# A Nanobody Against RNA Polymerase Sigma Factor from Shewanella

The target is RNA polymerase sigma factor from Shewanella; the sequence shown may be one domain of it.

Target sequence: MYNDHLKLRTVRYQKLVALYHADLFRFAYWLSKDKNAAEEIIQESYLRAWKYLDKQLDENAEKSWLLTIVRRENARYFSRKTLDIDDVEQNDLVDTSSLSVEQNAEYENIRNQIALLAPEYREPLIMQVLLGLSSHEIAEQLMLTTNTVNTRLFRAREQLKHCLS

Starting nanobody, numbered, like the target, sequentially from the first residue shown: QVQLVESGGGLVQAGGSLRLSCAASGSISGFNPYGWYRQAPGKQRELVAAIINDGTAEYADSVKGRFTISRDNAKNTVYLQMNSLKPGDTAVYYCNLRLFRGDGTSEYWGQGTQVTVSS

Backbone model:
């Protein structure tokens, strides 16, 4: 079929991004602690995904592949951020999509406490709580055993219990 | 809310050139790829060219080397320069924009502009 390459690639990409965008953005938002950072991380992730879509050969691993790209771009973003420590503003985190001031304050407190966790605890917890991934799915994403994931989730919740109490 | 308005279509002889424009009104931010699609009578709408935020572009094989998509992010406008036009390029051309902003997604289409290439 003429134009099949462009049609398949662009259509596949648009469907893939549309299907997972909300989850990927929320994940980036919770990892980065900053709405503006999350927007940049997601934009760079989608640019990378576009360029390398044809190299993704695993037929059923597209969400996992995108999540890996987002995790890598988050790491790259914060590596560059060591040169620009004044860019992070809290002002953009409060606006418009919120239903109540009380809910926004509680949401921010939980997010801030998760952000204080070490990365090895923060990532699996966010994957479980925000993305609804099972311990098995988290283990596959992080290249860990399920037992290690369960231990990290337990320790993450223990640390949050001490911070939130 | 975003509105897309195409312009630049018309009648042109084979071998000629046209430049299509699509101006987006409203607030544009986040990941926001544009596409140009076309639909000839009795055929399905097909993607002709796509461009993402940094200017990286993709083209259908049938137009590669003849058409160039570009964008001006400051003006929220996407262009399609069409050279060496052939009668088979005759179609209604539609501008498409997808917005990925915050945790939301949206898709917008223009009304279309007619391109007719006479032999």
């Amino acid at each position: 079929m003429y134009n099949d390459h462009l049609k398949l690639r662009t259509v596949r990409y648009q469907k893939l991004v549309a299907l997972y965008h909300a989850d990927l953005f929320r994940f980036a938002y919770w990892l980065s602690k900053d709405k503006n950072a999350a927007e940049e991380i997601i934009q760079e992730s989608y640019l990378r995904a576009w360029k390398y879509l044809d190299k993704q050969l695993d037929e059923n691993a597209e969400k996992s592949w995108l999540l890996t790209i987002v995790r890598r771009e988050n790491a790259r973003y914060f590596s560059r951020k060591t040169l620009d420590i004044d860019d992070v503003e809290q002002n953009d985190l409060v606006d418009t999509s919120s239903l109540s001031v009380e809910q926004n304050a509680e949401y921010e407190n939980i997010r801030n406490q998760i952000a204080l966790l070490a990365p090895e605890y923060r990532e699996p917890l966010i994957m479980q709580v925000l993305l609804g991934l099972s311990s098995h799915e988290i283990a596959e994403q992080l290249m860990l055993t399920t037992n290690t994931v369960n231990t990290r989730l337990f320790r993450a919740r223990e640390q949050l219990k001490h911070c939130l109490s | 809310q975003v509105q897309l308005v195409e312009s630049g279509g018309g009648l042109v002889q084979a071998g000629g050139s046209l430049r299509l424009s699509c101006a987006a009104s409203g607030s544009i931010s986040g990941f926001n790829p544009y596409g140009w699609y076309r639909q000839a009578p009795g055929k399905q709408r097909e993607l002709v060219a796509a461009i993402i935020n940094d200017g990286t572009a993709e083209y259908a094989d049938s137009v590669k080397g003849r058409f160039t998509i570009s964008r001006d992010n400051a003006k929220n406008t996407v262009y399609l320069q069409m050279n060496s036009l052939k009668p088979g390029d005759t179609a209604v051309y539609y501008c498409n924009l997808r917005l990925f902003r915050g945790d939301g997604t949206s898709e917008y289409w223009g009304q279309g502009t007619q391109v007719t290439v006479s032999s």

Every structure and every verdict on binding below is computed, and nothing has been measured.

## F31Y, D54G and G102S

This mutant changes three loops of the nanobody. In CDR1, F31 lies against the target's Y13, Q43 and Y46. In CDR2, D54 rests on the target's L47 and forms a salt bridge with its K51. In CDR3, G102 uses its backbone to hydrogen-bond to the target's H21 and E39. The mutations add a hydroxyl at 31, remove the side chain at 54 and put a small polar one at 102.

Set against the starting nanobody, the triple mutant is predicted to bind far worse, so the starting nanobody remains the working design. The model gives no trustworthy placement for the new residues. Loss of D54's negative charge near K51 may contribute, but the three mutations cannot be separated here.

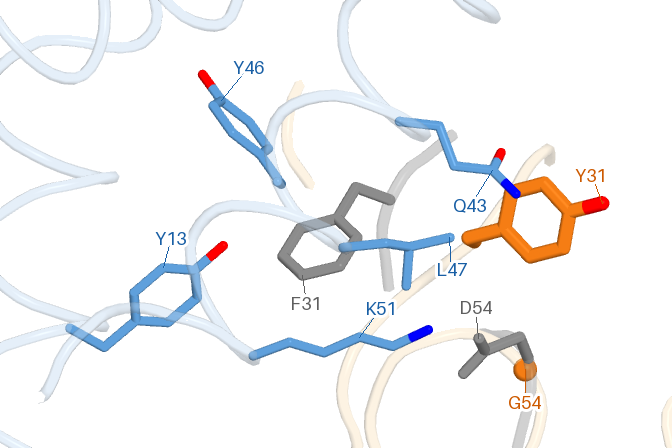
Close-up of F31Y and D54G, with the mutant laid onto the earlier design's pose: old side chains gray, new ones orange, and target residues Y13, Q43, Y46, L47 and K51 blue. In every panel, a dashed line is a polar contact in that particular model; the description keeps to bonds found in a majority of the models.

## G30Y

G30, also in CDR1, has no side chain and only grazes the target's E39 and Q43. The mutation places a large aromatic residue there and changes nothing else.

The mutant's predicted affinity for the target decreases, and the working design is kept. Y30 does gain contacts: it lies against Q43, and its backbone hydrogen-bonds to the same residue. Meanwhile the binder's D54 loses its contact with the target's L47. A likely reading is that the bulk of tyrosine costs more here than its new contacts return.

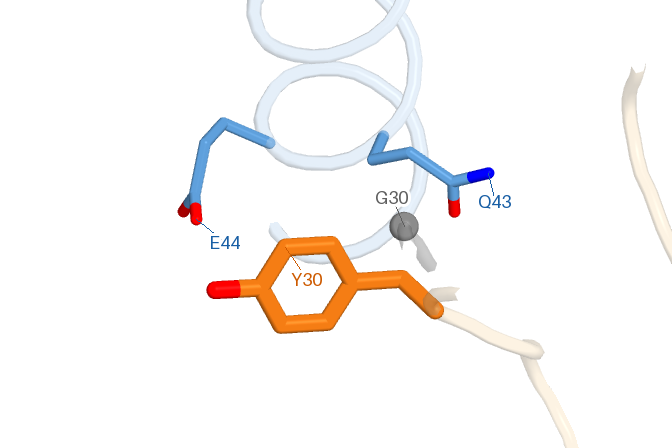
Close-up of G30Y beside target residues Q43 and E44, with the old binder laid onto the new pose.

## F31L and G104A

F31 returns, this time becoming leucine, which is still greasy but no longer aromatic. The second mutation is in CDR3, where the backbone of G104 hydrogen-bonds to the target's H21; alanine adds a single methyl group.

The model estimates that the pair greatly diminishes binding, and the working design stands. Neither new residue can be placed with confidence. Losing the aromatic ring that faced Y13 and Y46 is a plausible cause, though G104A may share the blame.

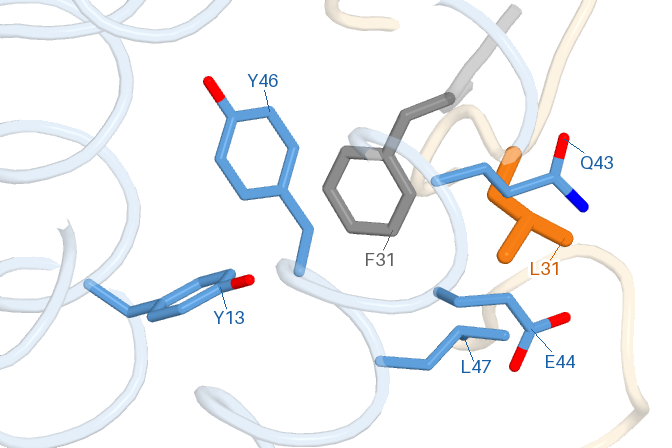
Close-up of F31L near target residues Y13, Q43, E44, Y46 and L47, with the mutant laid onto the earlier design's pose.

## E58D

E58 sits in CDR2 and is well connected. It touches the target's L6, R9 and W50, forms a salt bridge with R9 and hydrogen-bonds to T10. Aspartate keeps the negative charge on a shorter side chain.

The thing to know about E58D is that it is predicted to leave the strength of the interaction about where it was. The mutation is not carried forward. D58 keeps the salt bridge with R9 and the contact with L6, but loses W50 and the hydrogen bond to T10. Elsewhere the binder's T56 gains a contact with K51, while D54 loses L47. Retaining the charge probably offsets the shorter reach.

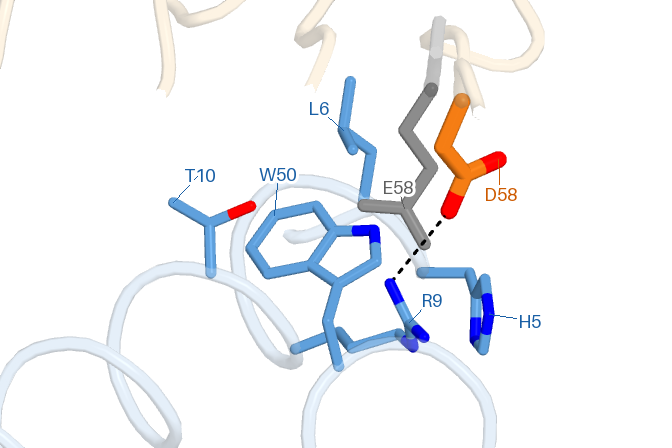
Close-up of E58D among target residues H5, L6, R9, T10 and W50.

## D54N, Y59F and G102R

Two of these positions are familiar: D54, with its salt bridge to the target's K51, and G102, with its backbone hydrogen bonds to H21 and E39. The third, Y59 in CDR2, only brushes the target's L6. Asparagine removes the charge at 54, phenylalanine drops a hydroxyl at 59, and arginine brings a long, positively charged side chain to 102.

Computationally, this mutant binds much less favorably than the working design, which is unchanged. None of the three new residues has a reliable predicted position. The large change in size and charge at 102 and the lost charge at 54 are both reasonable suspects.

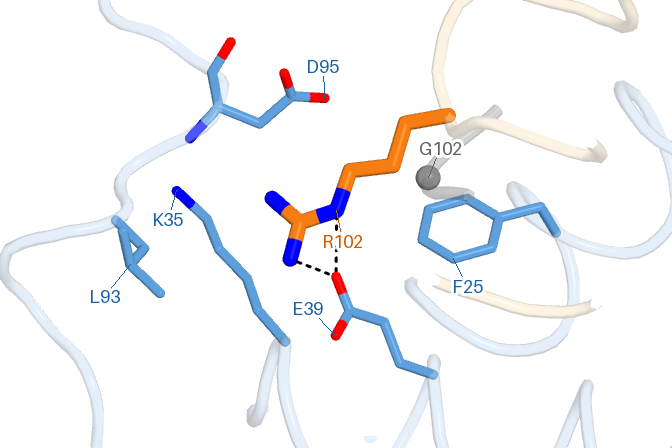
Close-up of G102R near target residues F25, K35, E39, L93 and D95.

## T56I and G104F

T56, in CDR2, makes only slight contact with the target's W50 and K51. G104 contributes its backbone hydrogen bond to H21. Isoleucine replaces a polar side chain with a greasy one, and phenylalanine puts a large ring where there was no side chain.

Compared with the working design, the double mutant is judged far worse in the predictions, and it is set aside. The modelled positions of I56 and F104 are too uncertain to interpret. Crowding by the ring at 104 is one possible explanation, but T56I is not ruled out.

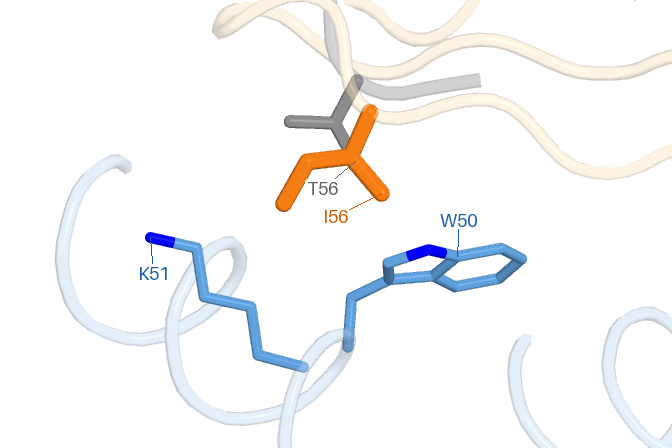
Close-up of T56I near target residues W50 and K51.

## E58D and G104E

Here E58D comes back with a partner. E58 has the contacts already described, with L6, R9, T10 and W50 of the target, and G104 again offers its backbone to H21. Glutamate at 104 introduces a negative charge.

Predicted affinity for the target increases, and this mutant becomes the working design. D58 again keeps L6 and the R9 salt bridge, and D54 again loses L47. E104 makes the same backbone hydrogen bond to H21 as the glycine did. Because E58D alone is predicted to be neutral, the gain points to G104E, yet the listed contacts do not show how its side chain helps.

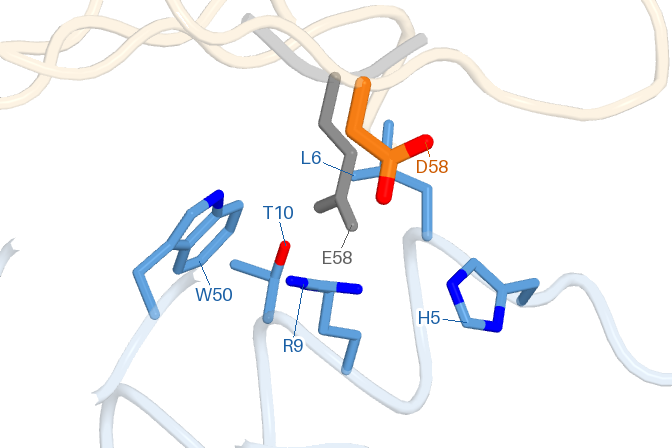
Close-up of E58D in the mutant that also carries G104E, with target residues H5, L6, R9, T10 and W50.

## I52L

I52 is a CDR2 residue set against the target's L47 and W50, a greasy patch. Leucine has the same size and character but a different branching pattern.

The model estimates that I52L boosts binding, and the mutation is carried forward. L52 touches the same two residues. Around it, the binder's D54 regains L47 but gives up its salt bridge with K51, D58 loses its salt bridge with R9, and F100 loses contact with Y46. The contact list alone would not forecast a gain; a better fit of leucine's shape against L47 and W50 is a tentative explanation.

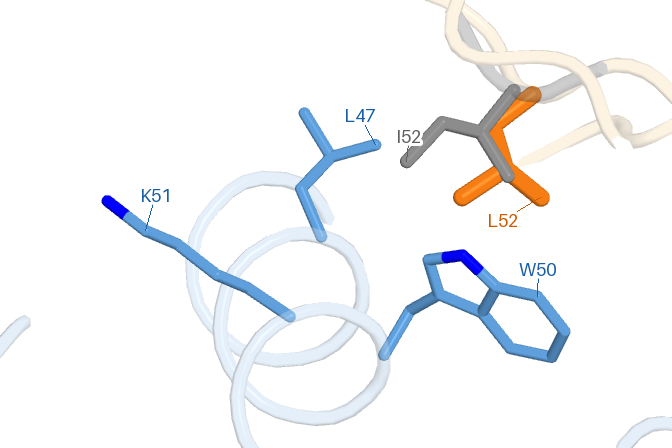
Close-up of I52L against target residues L47, W50 and K51.

## D58K

In the working design D58 lies against the target's L6 and W50, no longer paired with R9. This single mutation reverses its charge and lengthens the side chain.

What matters about D58K is that it is predicted to weaken the interaction severely, so D58 stays. K58 still touches W50 but loses L6, and the binder's F31 loses Y13. A positive charge in the neighborhood of the target's R9 is probably unwelcome, even without a salt bridge there to break.

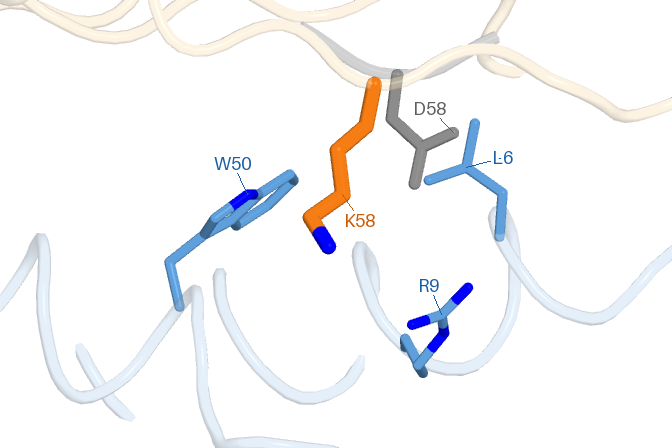
Close-up of D58K near target residues L6, R9 and W50.

## T56A, F100D and R101S

F100, in CDR3, nestles against the target's V17 and H21. Its neighbor R101 only skims H21 and E39, as T56 does W50. The mutations trim T56 to alanine, replace the ring at 100 with a small acid, and shorten R101 to serine, removing its charge.

Computationally, the triple mutant binds far less favorably than the working design, which is retained. The new side chains have no dependable modelled placement. Swapping an aromatic for a charged group beside V17 is the most obvious chemical mismatch, though it is not isolated.

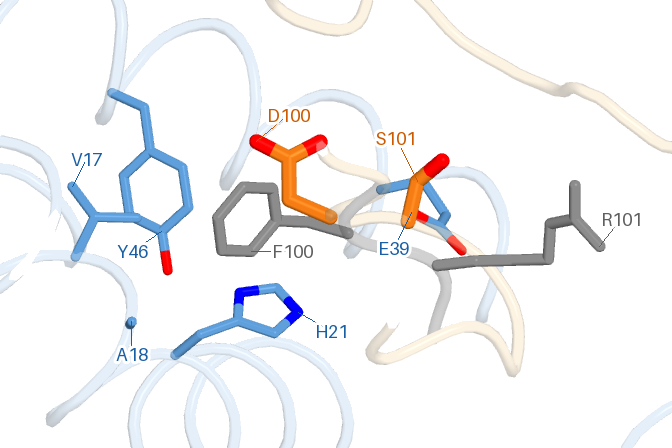
Close-up of F100D and R101S near target residues V17, A18, H21, E39 and Y46, with the mutant laid onto the earlier design's pose.

## F31L and Y59F

F31 still covers the target's Y13, Q43 and Y46, while Y59 merely grazes D4 and L6. Leucine removes the ring at 31; phenylalanine keeps the ring at 59 but loses its hydroxyl.

Judged against the working design, this mutant is predicted to be far worse, and neither mutation is adopted. This time the model does place the residues. L31 has only faint contact with Q43 and E44, and F59 only with L6. The binder's D54 recovers its salt bridge with K51 and F100 regains Y46, but D103 loses its packing against R26. The smaller, non-aromatic side chain at 31 likely accounts for much of the loss, with Y59F a possible contributor.

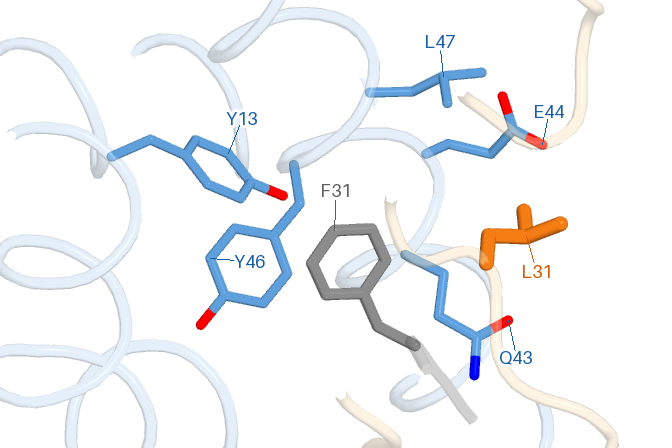
Close-up of F31L near target residues Y13, Q43, E44, Y46 and L47.

## L52R and R101P

L52 rests on the target's L47 and W50, and R101 lightly touches H21 and E39. Arginine brings charge and length to the greasy contact, while proline stiffens the CDR3 backbone and removes a charge.

Predicted affinity drops sharply, and the working design keeps both original residues. Neither replacement is modelled confidently. A charged group facing L47 is a poor chemical match, but proline's effect on the loop could matter as much.

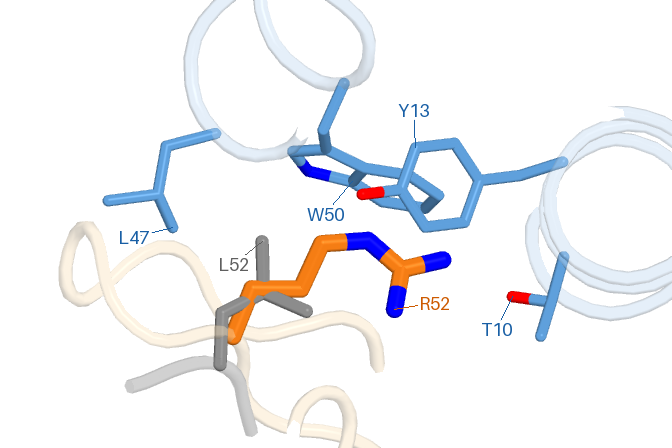
Close-up of L52R near target residues T10, Y13, L47 and W50, with the mutant laid onto the earlier design's pose.

## F31M and F100N

Both mutations remove an aromatic ring: F31, against the target's Y13, Q43 and Y46, and F100, against V17 and H21. Methionine is flexible and greasy; asparagine is small and polar.

The model estimates that the pair strongly diminishes binding, leaving the working design in place. The nanobody adopts a different pose, in which M31 has no lasting contact with the target and N100 just reaches R72. The two rings may help to hold the original pose, though their separate shares are unknown.

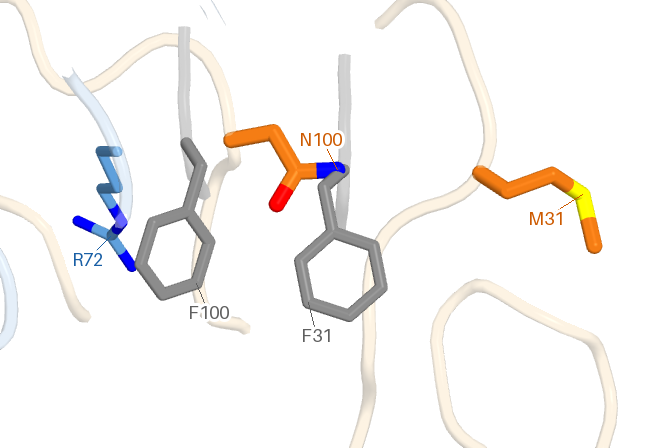
Close-up of F100N and F31M near target residue R72, with the old binder laid onto the new pose.

## G30M, R98Q and T105V

G30 grazes the target's E39 and Q43. In CDR3, R98 lies along Q14 and hydrogen-bonds to it, and T105 rests on H21. The mutations add a long greasy side chain at 30, remove the charge at 98 and exchange a hydroxyl for a methyl at 105.

The thing to know about this mutant is that it is predicted to weaken the interaction, and it is not kept. The pose shifts. M30 packs against Q43, Q98 contacts Q14 and V17 and hydrogen-bonds to the backbone of Q14, and V105 stays on H21. The binder's P33 gains Y13 and Q14, and L47 gains L8. Against that, F31 loses Y13 and Y46, and G102 loses its bond to E39. The displaced F31 fits the poorer prediction, but no one mutation can be held responsible.

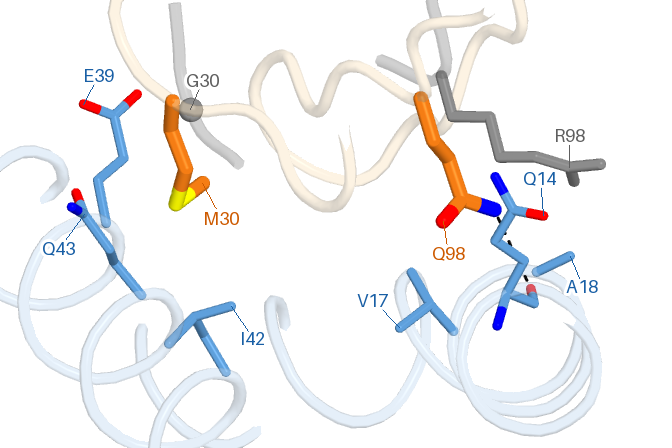
Close-up of R98Q and G30M near target residues Q14, V17, A18, E39, I42 and Q43.

## F31Y and G102S

These two mutations appeared earlier alongside D54G; here D54 is intact. F31 covers the target's Y13, Q43 and Y46, and G102 supplies backbone hydrogen bonds to H21 and E39.

Computationally, the mutant binds less favorably than the working design, which holds its place. Yet its contacts look richer. Y31 keeps all three neighbors and adds a hydrogen bond to Y13. S102 keeps both backbone bonds, touches F25 and hydrogen-bonds to K35. The contacts therefore do not explain the result; a cost of burying the added hydroxyls is one possibility.

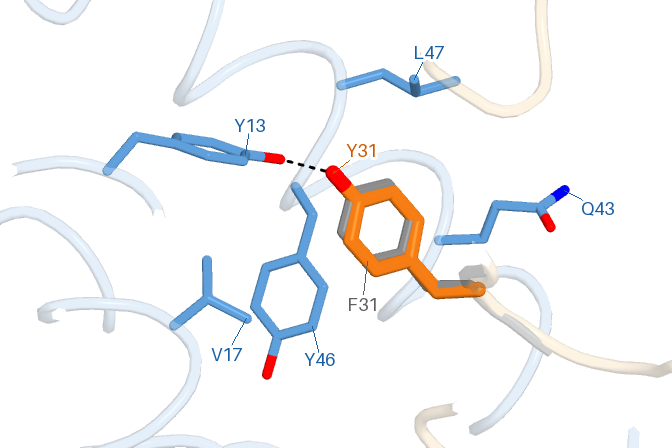
Close-up of F31Y near target residues Y13, V17, Q43, Y46 and L47.

## T56S, F100Y and T105S

T56 barely meets the target's W50, F100 sits on V17 and H21, and T105 rests on H21. Serine is a slightly smaller hydroxyl-bearing residue than threonine, and tyrosine keeps the ring of phenylalanine while adding a hydroxyl.

Set against the working design, this mutant is judged better in the predictions and takes its place. Y100 keeps V17 and H21 and adds A18. S56 still makes only light contact with W50, and S105 has no steady contact. The broader contact of the ring at 100 is the likeliest source of the gain, though the serines have not been tested apart from it.

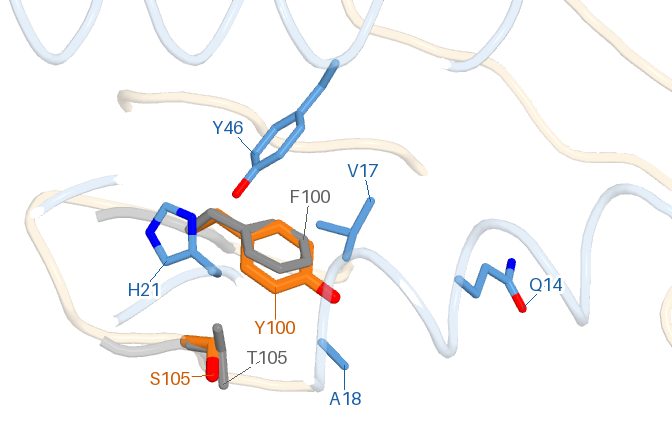
Close-up of F100Y and T105S near target residues Q14, V17, A18, H21 and Y46.

## G30L and Y100I

G30 grazes the target's E39 and Q43, while Y100 lies against V17, A18 and H21. Leucine adds greasy bulk at 30; isoleucine keeps position 100 greasy but removes its ring and hydroxyl.

Predicted affinity falls steeply, and the working design is unchanged. The pose shifts: I100 touches H21 and Y46 but no longer V17 or A18, and L30 finds no stable partner. The binder's P33 gains Y13, R98 gains V17 and S105 gains H21. F31 loses Y13 and Y46, and Y37 loses its hydrogen bond to Q14. Loss of the aromatic ring at 100 is a reasonable cause, with bulk at 30 a possible second.

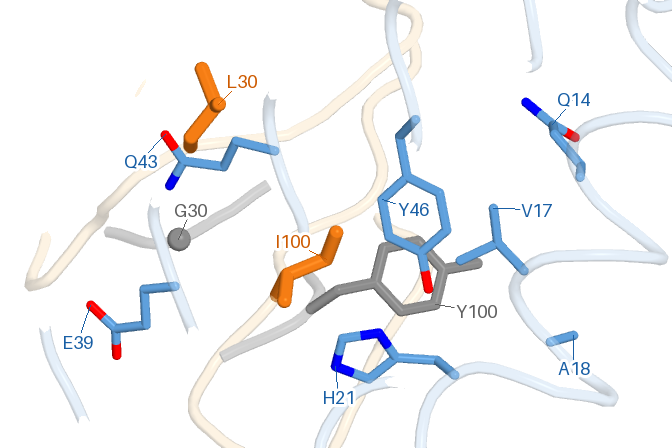
Close-up of Y100I and G30L near target residues Q14, V17, A18, H21, E39, Q43 and Y46.

## The final design

The best design overall is the T56S, F100Y and T105S mutant, which also carries E58D, G104E and I52L. It is predicted to bind far better than the starting nanobody, through an interface modelled with moderate confidence.

Final nanobody: QVQLVESGGGLVQAGGSLRLSCAASGSISGFNPYGWYRQAPGKQRELVAAILNDGSADYADSVKGRFTISRDNAKNTVYLQMNSLKPGDTAVYYCNLRLYRGDESSEYWGQGTQVTVSS

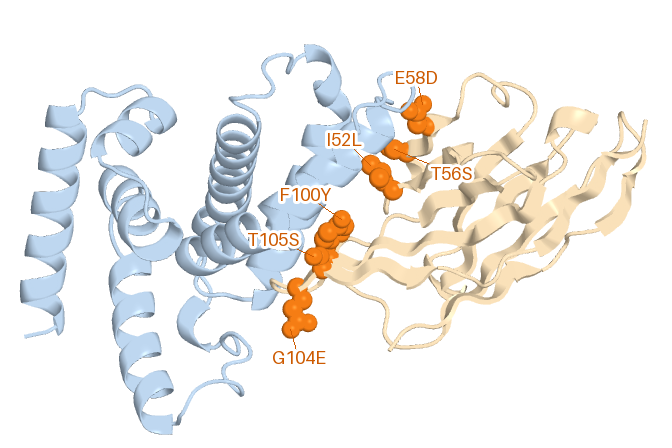
The whole final complex, with the target pale blue, the nanobody pale orange and the side chains that differ from the start shown as orange spheres.

## What this target wants from a binder

The predictions favor aromatic side chains at two positions. F31 lies against the target's Y13, Y46 and L47, and Y100 covers V17, A18 and H21. Every mutant that loses either ring is predicted to be far worse, though always with another mutation present. At 100, tyrosine appears in the best design; at 31, it appears only in weaker mutants, so phenylalanine is the safer choice.

Position 52 favors a greasy side chain against L47 and W50. Leucine outperforms isoleucine in a clean comparison, while arginine appears only in a much weaker double mutant. Position 58 favors an acid: glutamate and aspartate are predicted to be nearly equal, and lysine alone is very damaging. D54, beside L47, is best left as it is, although its salt bridge with K51 seems dispensable. D103 pairs with R26 in the final model and was never changed.

Glycine is favored at 30, where tyrosine alone weakens predicted binding and larger greasy residues appear only in weaker mutants. It also looks prudent at 102, although serine and arginine were never tried there alone. At 104, glutamate is favored for reasons the contacts do not reveal; alanine and phenylalanine appear only in much weaker combinations.

The wider lesson is to avoid bulk at 30, positive charge at 58 and the loss of the rings at 31 and 100, and not to judge a mutation by its contacts alone. Y30 gains contacts and is still predicted to bind less well.